The binder covers a patch of helix and adjoining loop on an HTH araC/xylS-type domain-containing protein from Bacillales, where an exposed phenylalanine lies beside an arginine and two tyrosines.

Target sequence: MESGAFAAFEQIKSKLENAYMDHHRIEKMAEEYGISASYLRKLFLKYTGMGPKEYHMHIQNQQACRYLTFTDYPVREIAKLCGFYEEYHFSKMFKQLNGVSPTAYRSSQRTGE

Starting nanobody (VHH): QWQLVESGGGLVQAGGSLRLSCTASGFTFSILDMGWYRQTAGNEREWVALIFNGGSTFYADSVKGRFTISRDNAKNTVYLQMNSLKPEDTAVYYCTAGGWDTSRGRQKHYWGQGTPVTVSS

All structures and effects on binding here are computational predictions, not measurements. Numbering runs sequentially along each chain and follows no antibody scheme.

At the start, binder D33, Y37, W47, L50 and H109 surround target F70, and D33 forms a salt bridge with target R66. In CDR2, F52 and F58 rest against target Y67, while in CDR3, W100 and Q107 meet the helix around target C65. Each variant makes replacements in the baseline, the best binder so far, and is compared with it.

Q: Do W100→Q and Q107→E damage binding to the target?

A: They do; predicted binding suffers badly. In CDR3, W100 lies against target Q62 and C65, and Q107 against target C65, R66 and T69. Losing a large ring while adding a charge may spoil this packing, but the variant cannot be placed reliably, so its contacts are unknown.

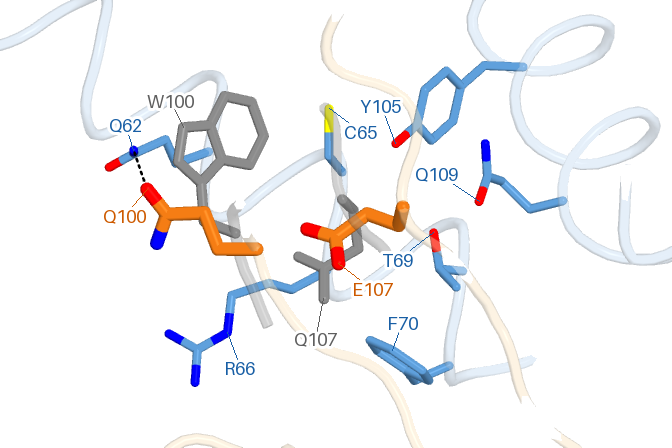
W100→Q and Q107→E near target Q62, C65, R66 and T69, with old side chains gray, new ones orange and target residues blue. Here and below, any dashes link polar atoms that lie close in one sampled model; only those that persist from model to model count as bonds in the text.

Q: Do T96→E, A97→L, W100→S and H109→Q weaken the interaction?

A: Yes, the modelled interaction is far weaker, with no dependable arrangement. Within CDR3, T96 and A97 only graze target F70, whereas H109 sits against target T69 and F70. Removing the rings at 100 and 109 could cost packing, though no single cause is isolated.

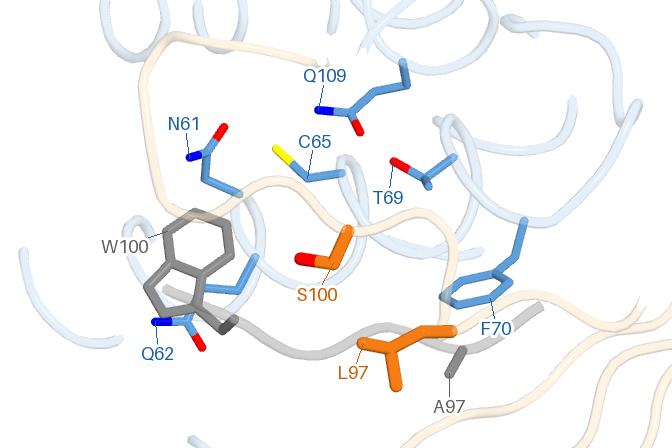
W100→S and A97→L overlaid on the baseline pose, near target Q62, C65 and F70.

Q: Is binding better after F52→L and H109→Y, or not?

A: It is predicted to be much worse. Binder F52 covers target R66 and Y67, and leucine lacks its flat aromatic face. Tyrosine enlarges the side chain beside target T69 and F70. With no trustworthy complex, either could be responsible.

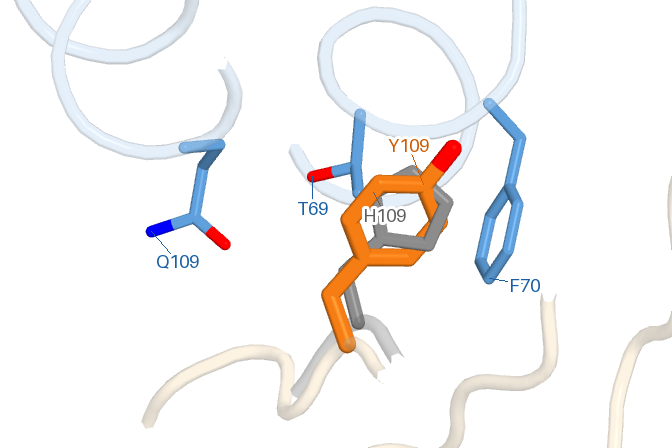
H109→Y beside target T69, F70 and Q109.

Q: Could you tell me whether D33→S, L50→P, F58→W and H109→W improve affinity?

A: No, predicted affinity drops sharply, and the binder's placement is uncertain. Serine in CDR1 cannot keep the salt bridge to target R66, and proline may distort the strand that holds L50 against target F70. The tryptophans add bulk near target Y67 and T69.

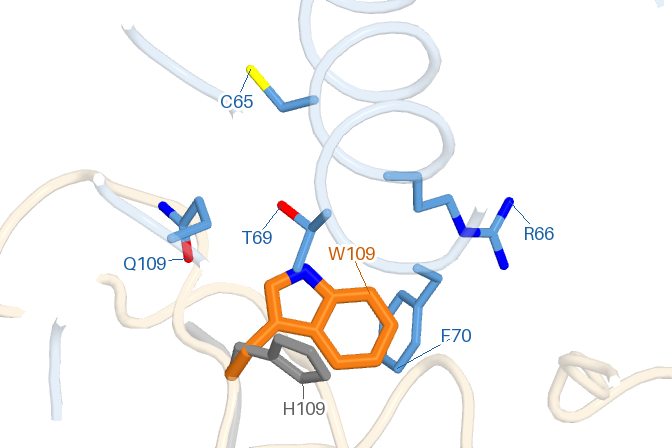
H109→W overlaid on the baseline pose, near target T69 and F70.

Q: Could F58→L and G98→A weaken the interaction with the target?

A: Yes, they are expected to weaken it greatly, and no clear binding mode emerges. Leucine removes the CDR2 ring lying on target Y67. Alanine adds a methyl group where CDR3 skims target F70, possibly restricting the loop's shape.

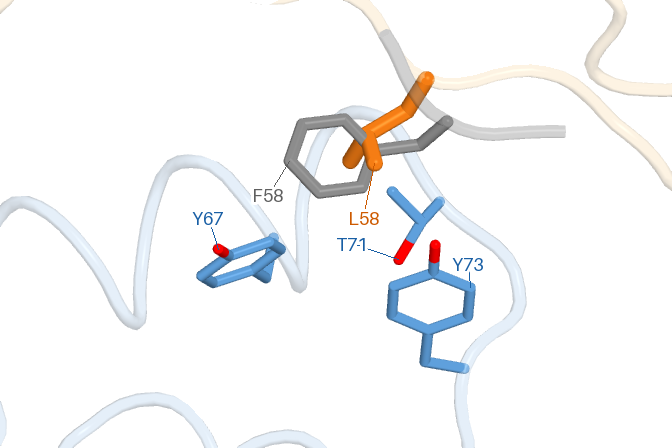
F58→L near target Y67, T71 and Y73.

Q: Do F52→I and Q107→W make the binder less effective?

A: No; it is predicted to be about equally effective, so the baseline stays. W107 adds packing against target Q62 and F70 and a hydrogen bond to the Q62 backbone. I52 keeps target R66 but loses Y67, and framework Y37 loses target R110. Gains and losses may cancel.

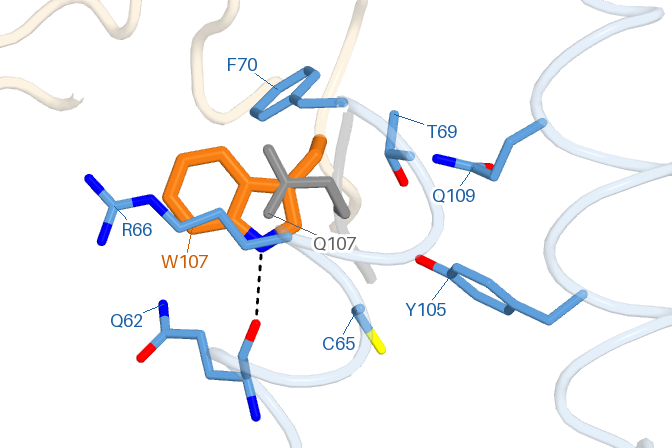
Q107→W among target Q62, C65, R66 and F70.

Q: Do Q107→W and K108→M damage binding?

A: They don't; predicted binding improves, and this becomes the baseline. W107 gives up glutamine's contacts with target T69, Y105 and Q109, but spans target Q62, C65, R66 and F70 and hydrogen-bonds to the Q62 backbone. M108 brushes target F70, where lysine had no lasting contact. The broad indole plausibly suits this helix face, although its contribution is not separated from methionine's.

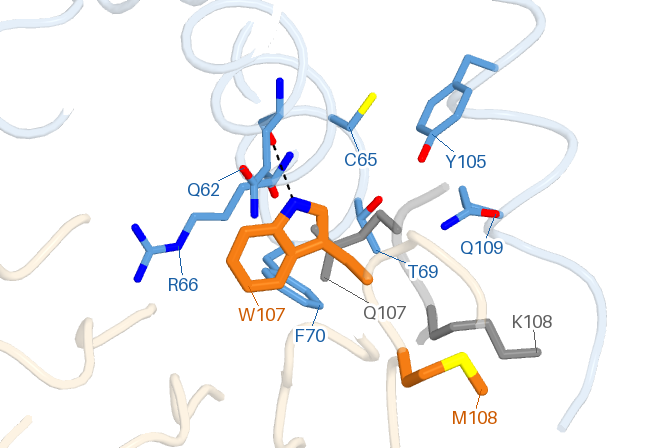
Q107→W and K108→M near target Q62, C65, R66 and F70.

Q: Do D33→E and W107→E weaken the interaction?

A: Yes, severely in the prediction, which finds no settled complex. E33 keeps its charge, but its extra length may misalign the salt bridge to target R66. E107 puts a charge where the indole covered the target helix.

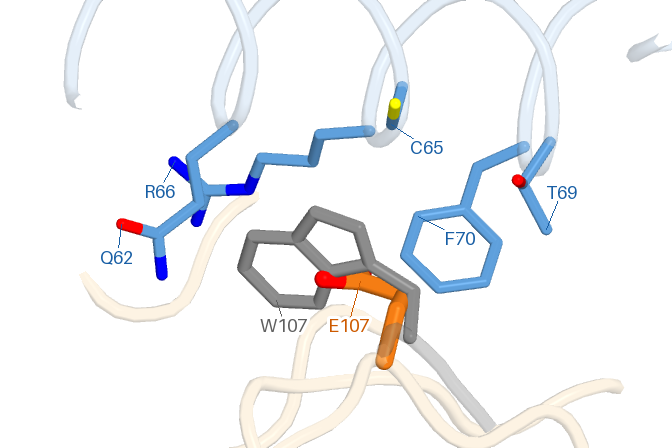
W107→E overlaid on the baseline pose, near target Q62, R66 and F70.

Q: Is binding better after L50→I and F52→D, or not?

A: Computed binding is far worse, and the new contacts are unclear. In CDR2, isoleucine changes the shape presented to target F70. Aspartate might seem a good partner for target R66, but it sacrifices the ring that covers both that arginine and target Y67.

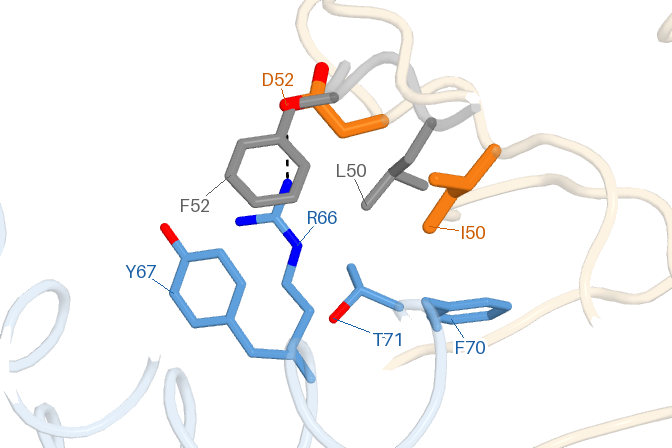
F52→D and L50→I near target R66, Y67 and F70.

Q: Would you say whether N53→Y and F58→W improve affinity?

A: No, modelled affinity falls steeply, with no reliable docking. N53 has only a glancing contact with target R66, while F58 now nestles against target Y67 and Y73. Both replacements enlarge CDR2 side chains and may crowd this edge.

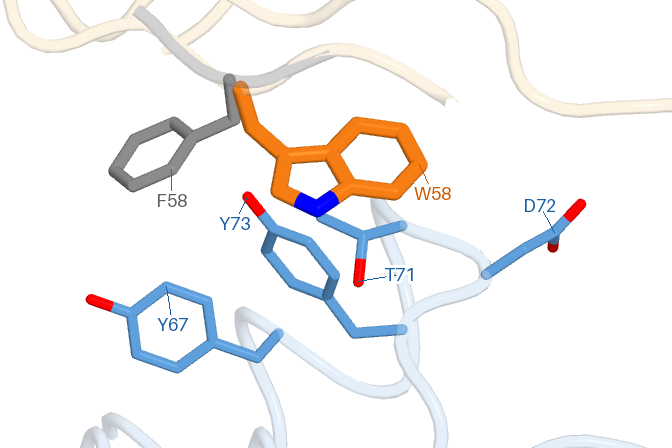
F58→W overlaid on the baseline pose, near target Y67 and Y73.

Q: Could F52→Y and N53→I weaken the interaction?

A: Yes, a large loss is predicted. Tyrosine adds a hydroxyl to the ring on target R66 and Y67, and isoleucine removes a polar group near that arginine. No credible structure shows why these modest changes cost so much.

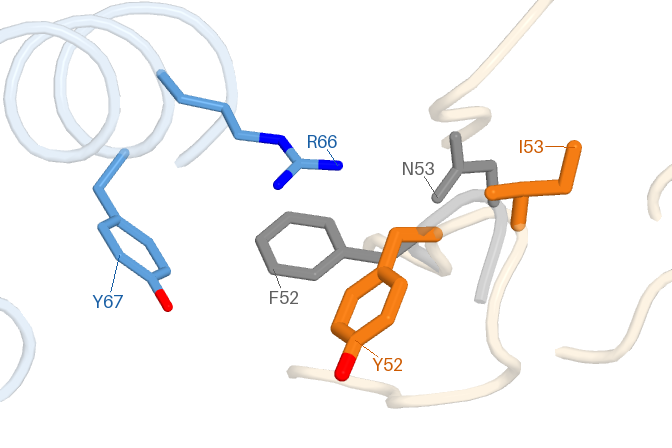
F52→Y and N53→I overlaid on the baseline pose, beside target R66 and Y67.

Q: Do F52→Q and Y59→L render the binder less effective?

A: Yes, far less effective, as modelled. Q52 still reaches target R66 but leaves Y67, and L59 loses a faint CDR2 contact with target Y73. Binder W107 also loses its hydrogen bond to target Q62. New packing elsewhere, including binder W47 on target F70, apparently cannot compensate.

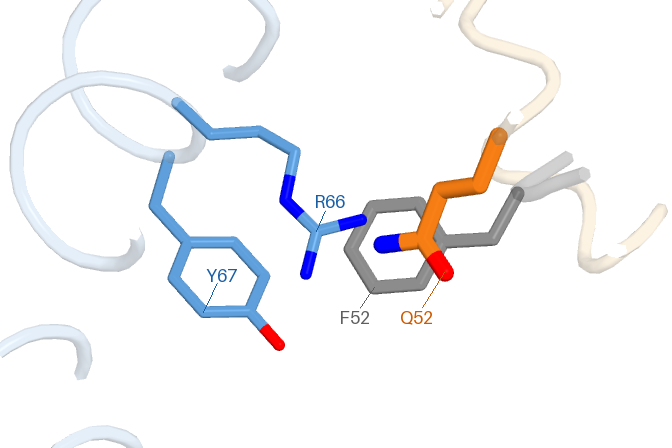
F52→Q beside target R66 and Y67.

Q: Do W107→F and H109→Y damage binding?

A: They don't; predicted binding is about the same, and the baseline is kept. F107 loses target Q62 but covers target C65, R66, T69 and F70. Y109 retains histidine's packing and adds target Q109. Tyrosine is tolerated here, which suggests that F52→L was the costlier half of their earlier pairing, though the background differs.

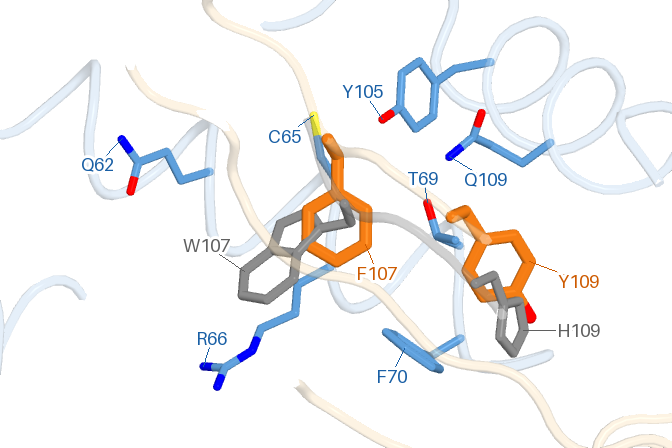
W107→F and H109→Y near target Q62, R66, T69, F70 and Q109.

Q: Do D33→E, L50→I, F58→V and W107→Y weaken the interaction?

A: Yes, the computed interaction is much weaker and its geometry unresolved. Several of these replacements look conservative, but together they alter the partners of target Q62, R66, Y67 and F70. Valine also removes the ring beside target Y73.

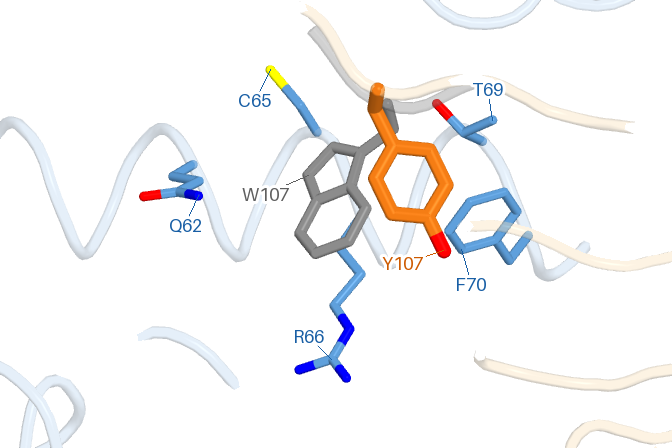
W107→Y overlaid on the baseline pose, near target Q62, R66 and F70.

Q: Is binding better after S56→I and F58→H, or not?

A: Better, by prediction, and both CDR2 replacements join the baseline. H58 preserves phenylalanine's packing against target Y67 and Y73, hydrogen-bonds to both and reaches target L81. A compact polar ring seems well matched to tyrosines, which offer both rings and hydroxyls. Position 56 has no persistent contact before or after, so any contribution from it is unexplained.

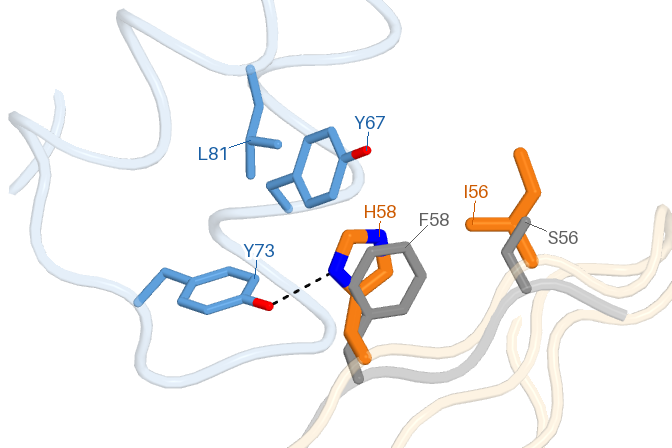
F58→H and S56→I with target Y67, Y73 and L81.

Q: Could you tell me whether D33→Y and W100→H improve affinity?

A: No, expected affinity drops a long way, leaving no convincing pose. Tyrosine removes the negative charge paired with target R66 and adds bulk beside target F70. Histidine offers target Q62 a smaller surface than tryptophan does.

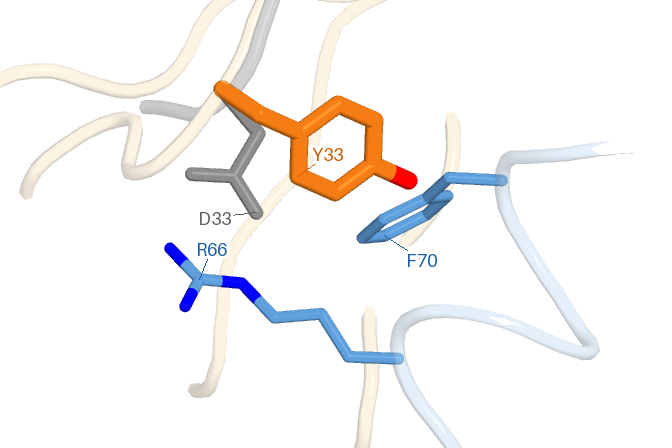
D33→Y overlaid on the baseline pose, beside target R66 and F70.

Q: Could T28→I, G99→V, T102→S and H109→R weaken the interaction?

A: Unlikely; they are predicted to strengthen it, and all four enter the baseline. R109 keeps histidine's packing against target T69 and F70 and adds a hydrogen bond to the T69 backbone, plausibly through its longer reach. I28 in CDR1 and V99 and S102 in CDR3 make no sustained contact, but could influence loop shape, so arginine cannot take sole credit. Binder Y37 loses its hydrogen bond to the target F70 backbone.

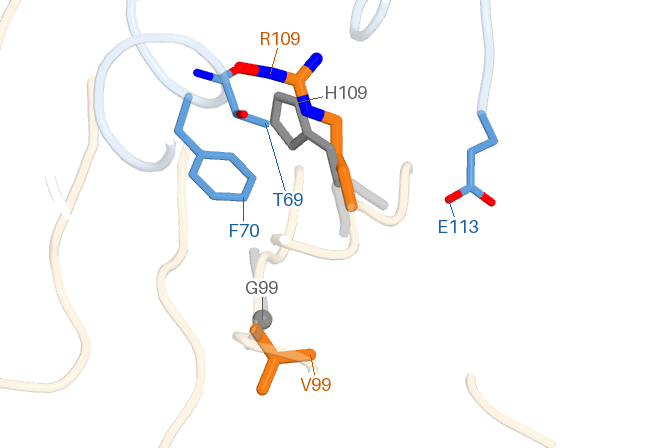
H109→R and G99→V with target T69, F70 and E113.

Q: Do W107→M and R109→L make the binder less effective?

A: Yes, it is predicted to be less effective. Both new side chains still lie against target T69 and F70, but the hydrogen bonds from these positions to the target Q62 and T69 backbones disappear. Hydrophobic packing seems an incomplete substitute, even with other hydrogen bonds regained.

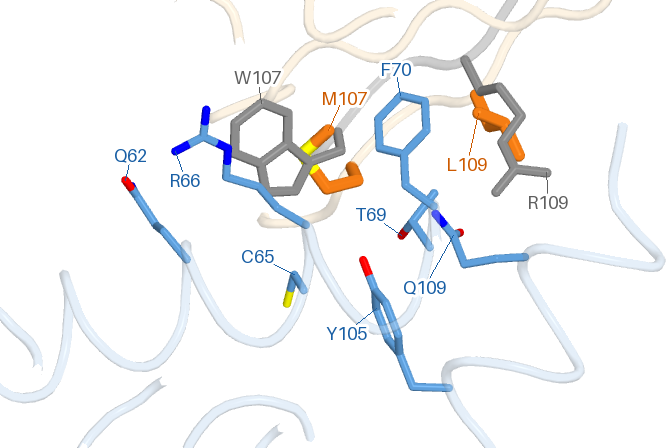
W107→M and R109→L near target Q62, T69 and F70.

Q: Do H58→W and W107→E damage binding?

A: They do; modelled binding suffers heavily, with no well-defined complex. Tryptophan may be too large for histidine's place against target Y67 and Y73, and glutamate cannot reproduce the indole's coverage of the target helix.

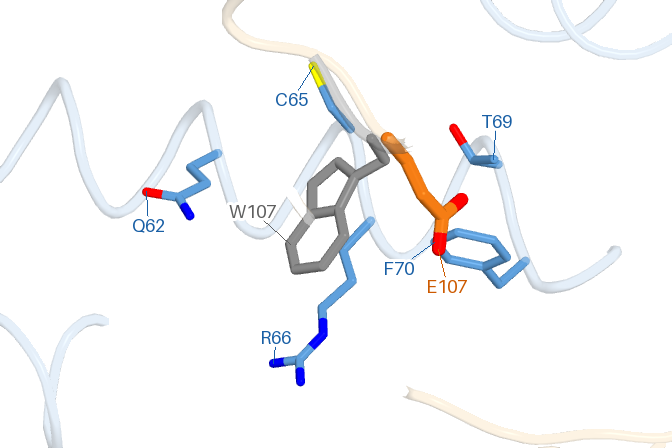
W107→E overlaid on the baseline pose, near target Q62, C65, R66 and F70.

The best design overall carries T28→I, S56→I, F58→H, G99→V, T102→S, Q107→W, K108→M and H109→R. It is predicted to bind far better than the starting nanobody, through a confidently modelled interface.

Final sequence: QWQLVESGGGLVQAGGSLRLSCTASGFIFSILDMGWYRQTAGNEREWVALIFNGGITHYADSVKGRFTISRDNAKNTVYLQMNSLKPEDTAVYYCTAGVWDSSRGRWMRYWGQGTPVTVSS

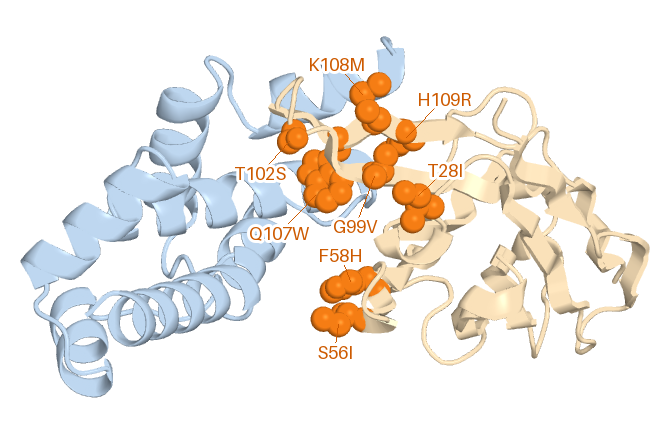
The whole final complex, with the target pale blue, the binder pale orange and side chains that differ from the start as orange spheres.

The predictions favor a binder that surrounds target F70, using Y37, W47, L50, W107 and R109, and meets target R66 with a short acid at 33. They favor phenylalanine at 52 across target R66 and Y67, and a small hydrogen-bonding ring at 58 against target Y67 and Y73. In CDR3, the preferred combination keeps W100 on target Q62, with a broad aromatic at 107 and a long hydrogen-bond donor at 109 reaching the target backbone.

Replacements always came in groups, so the cautions are inferences. The predictions argue against glutamate at 107, tryptophan or aliphatic side chains at 58, aspartate or glutamine at 52, and replacing D33, L50 or W100.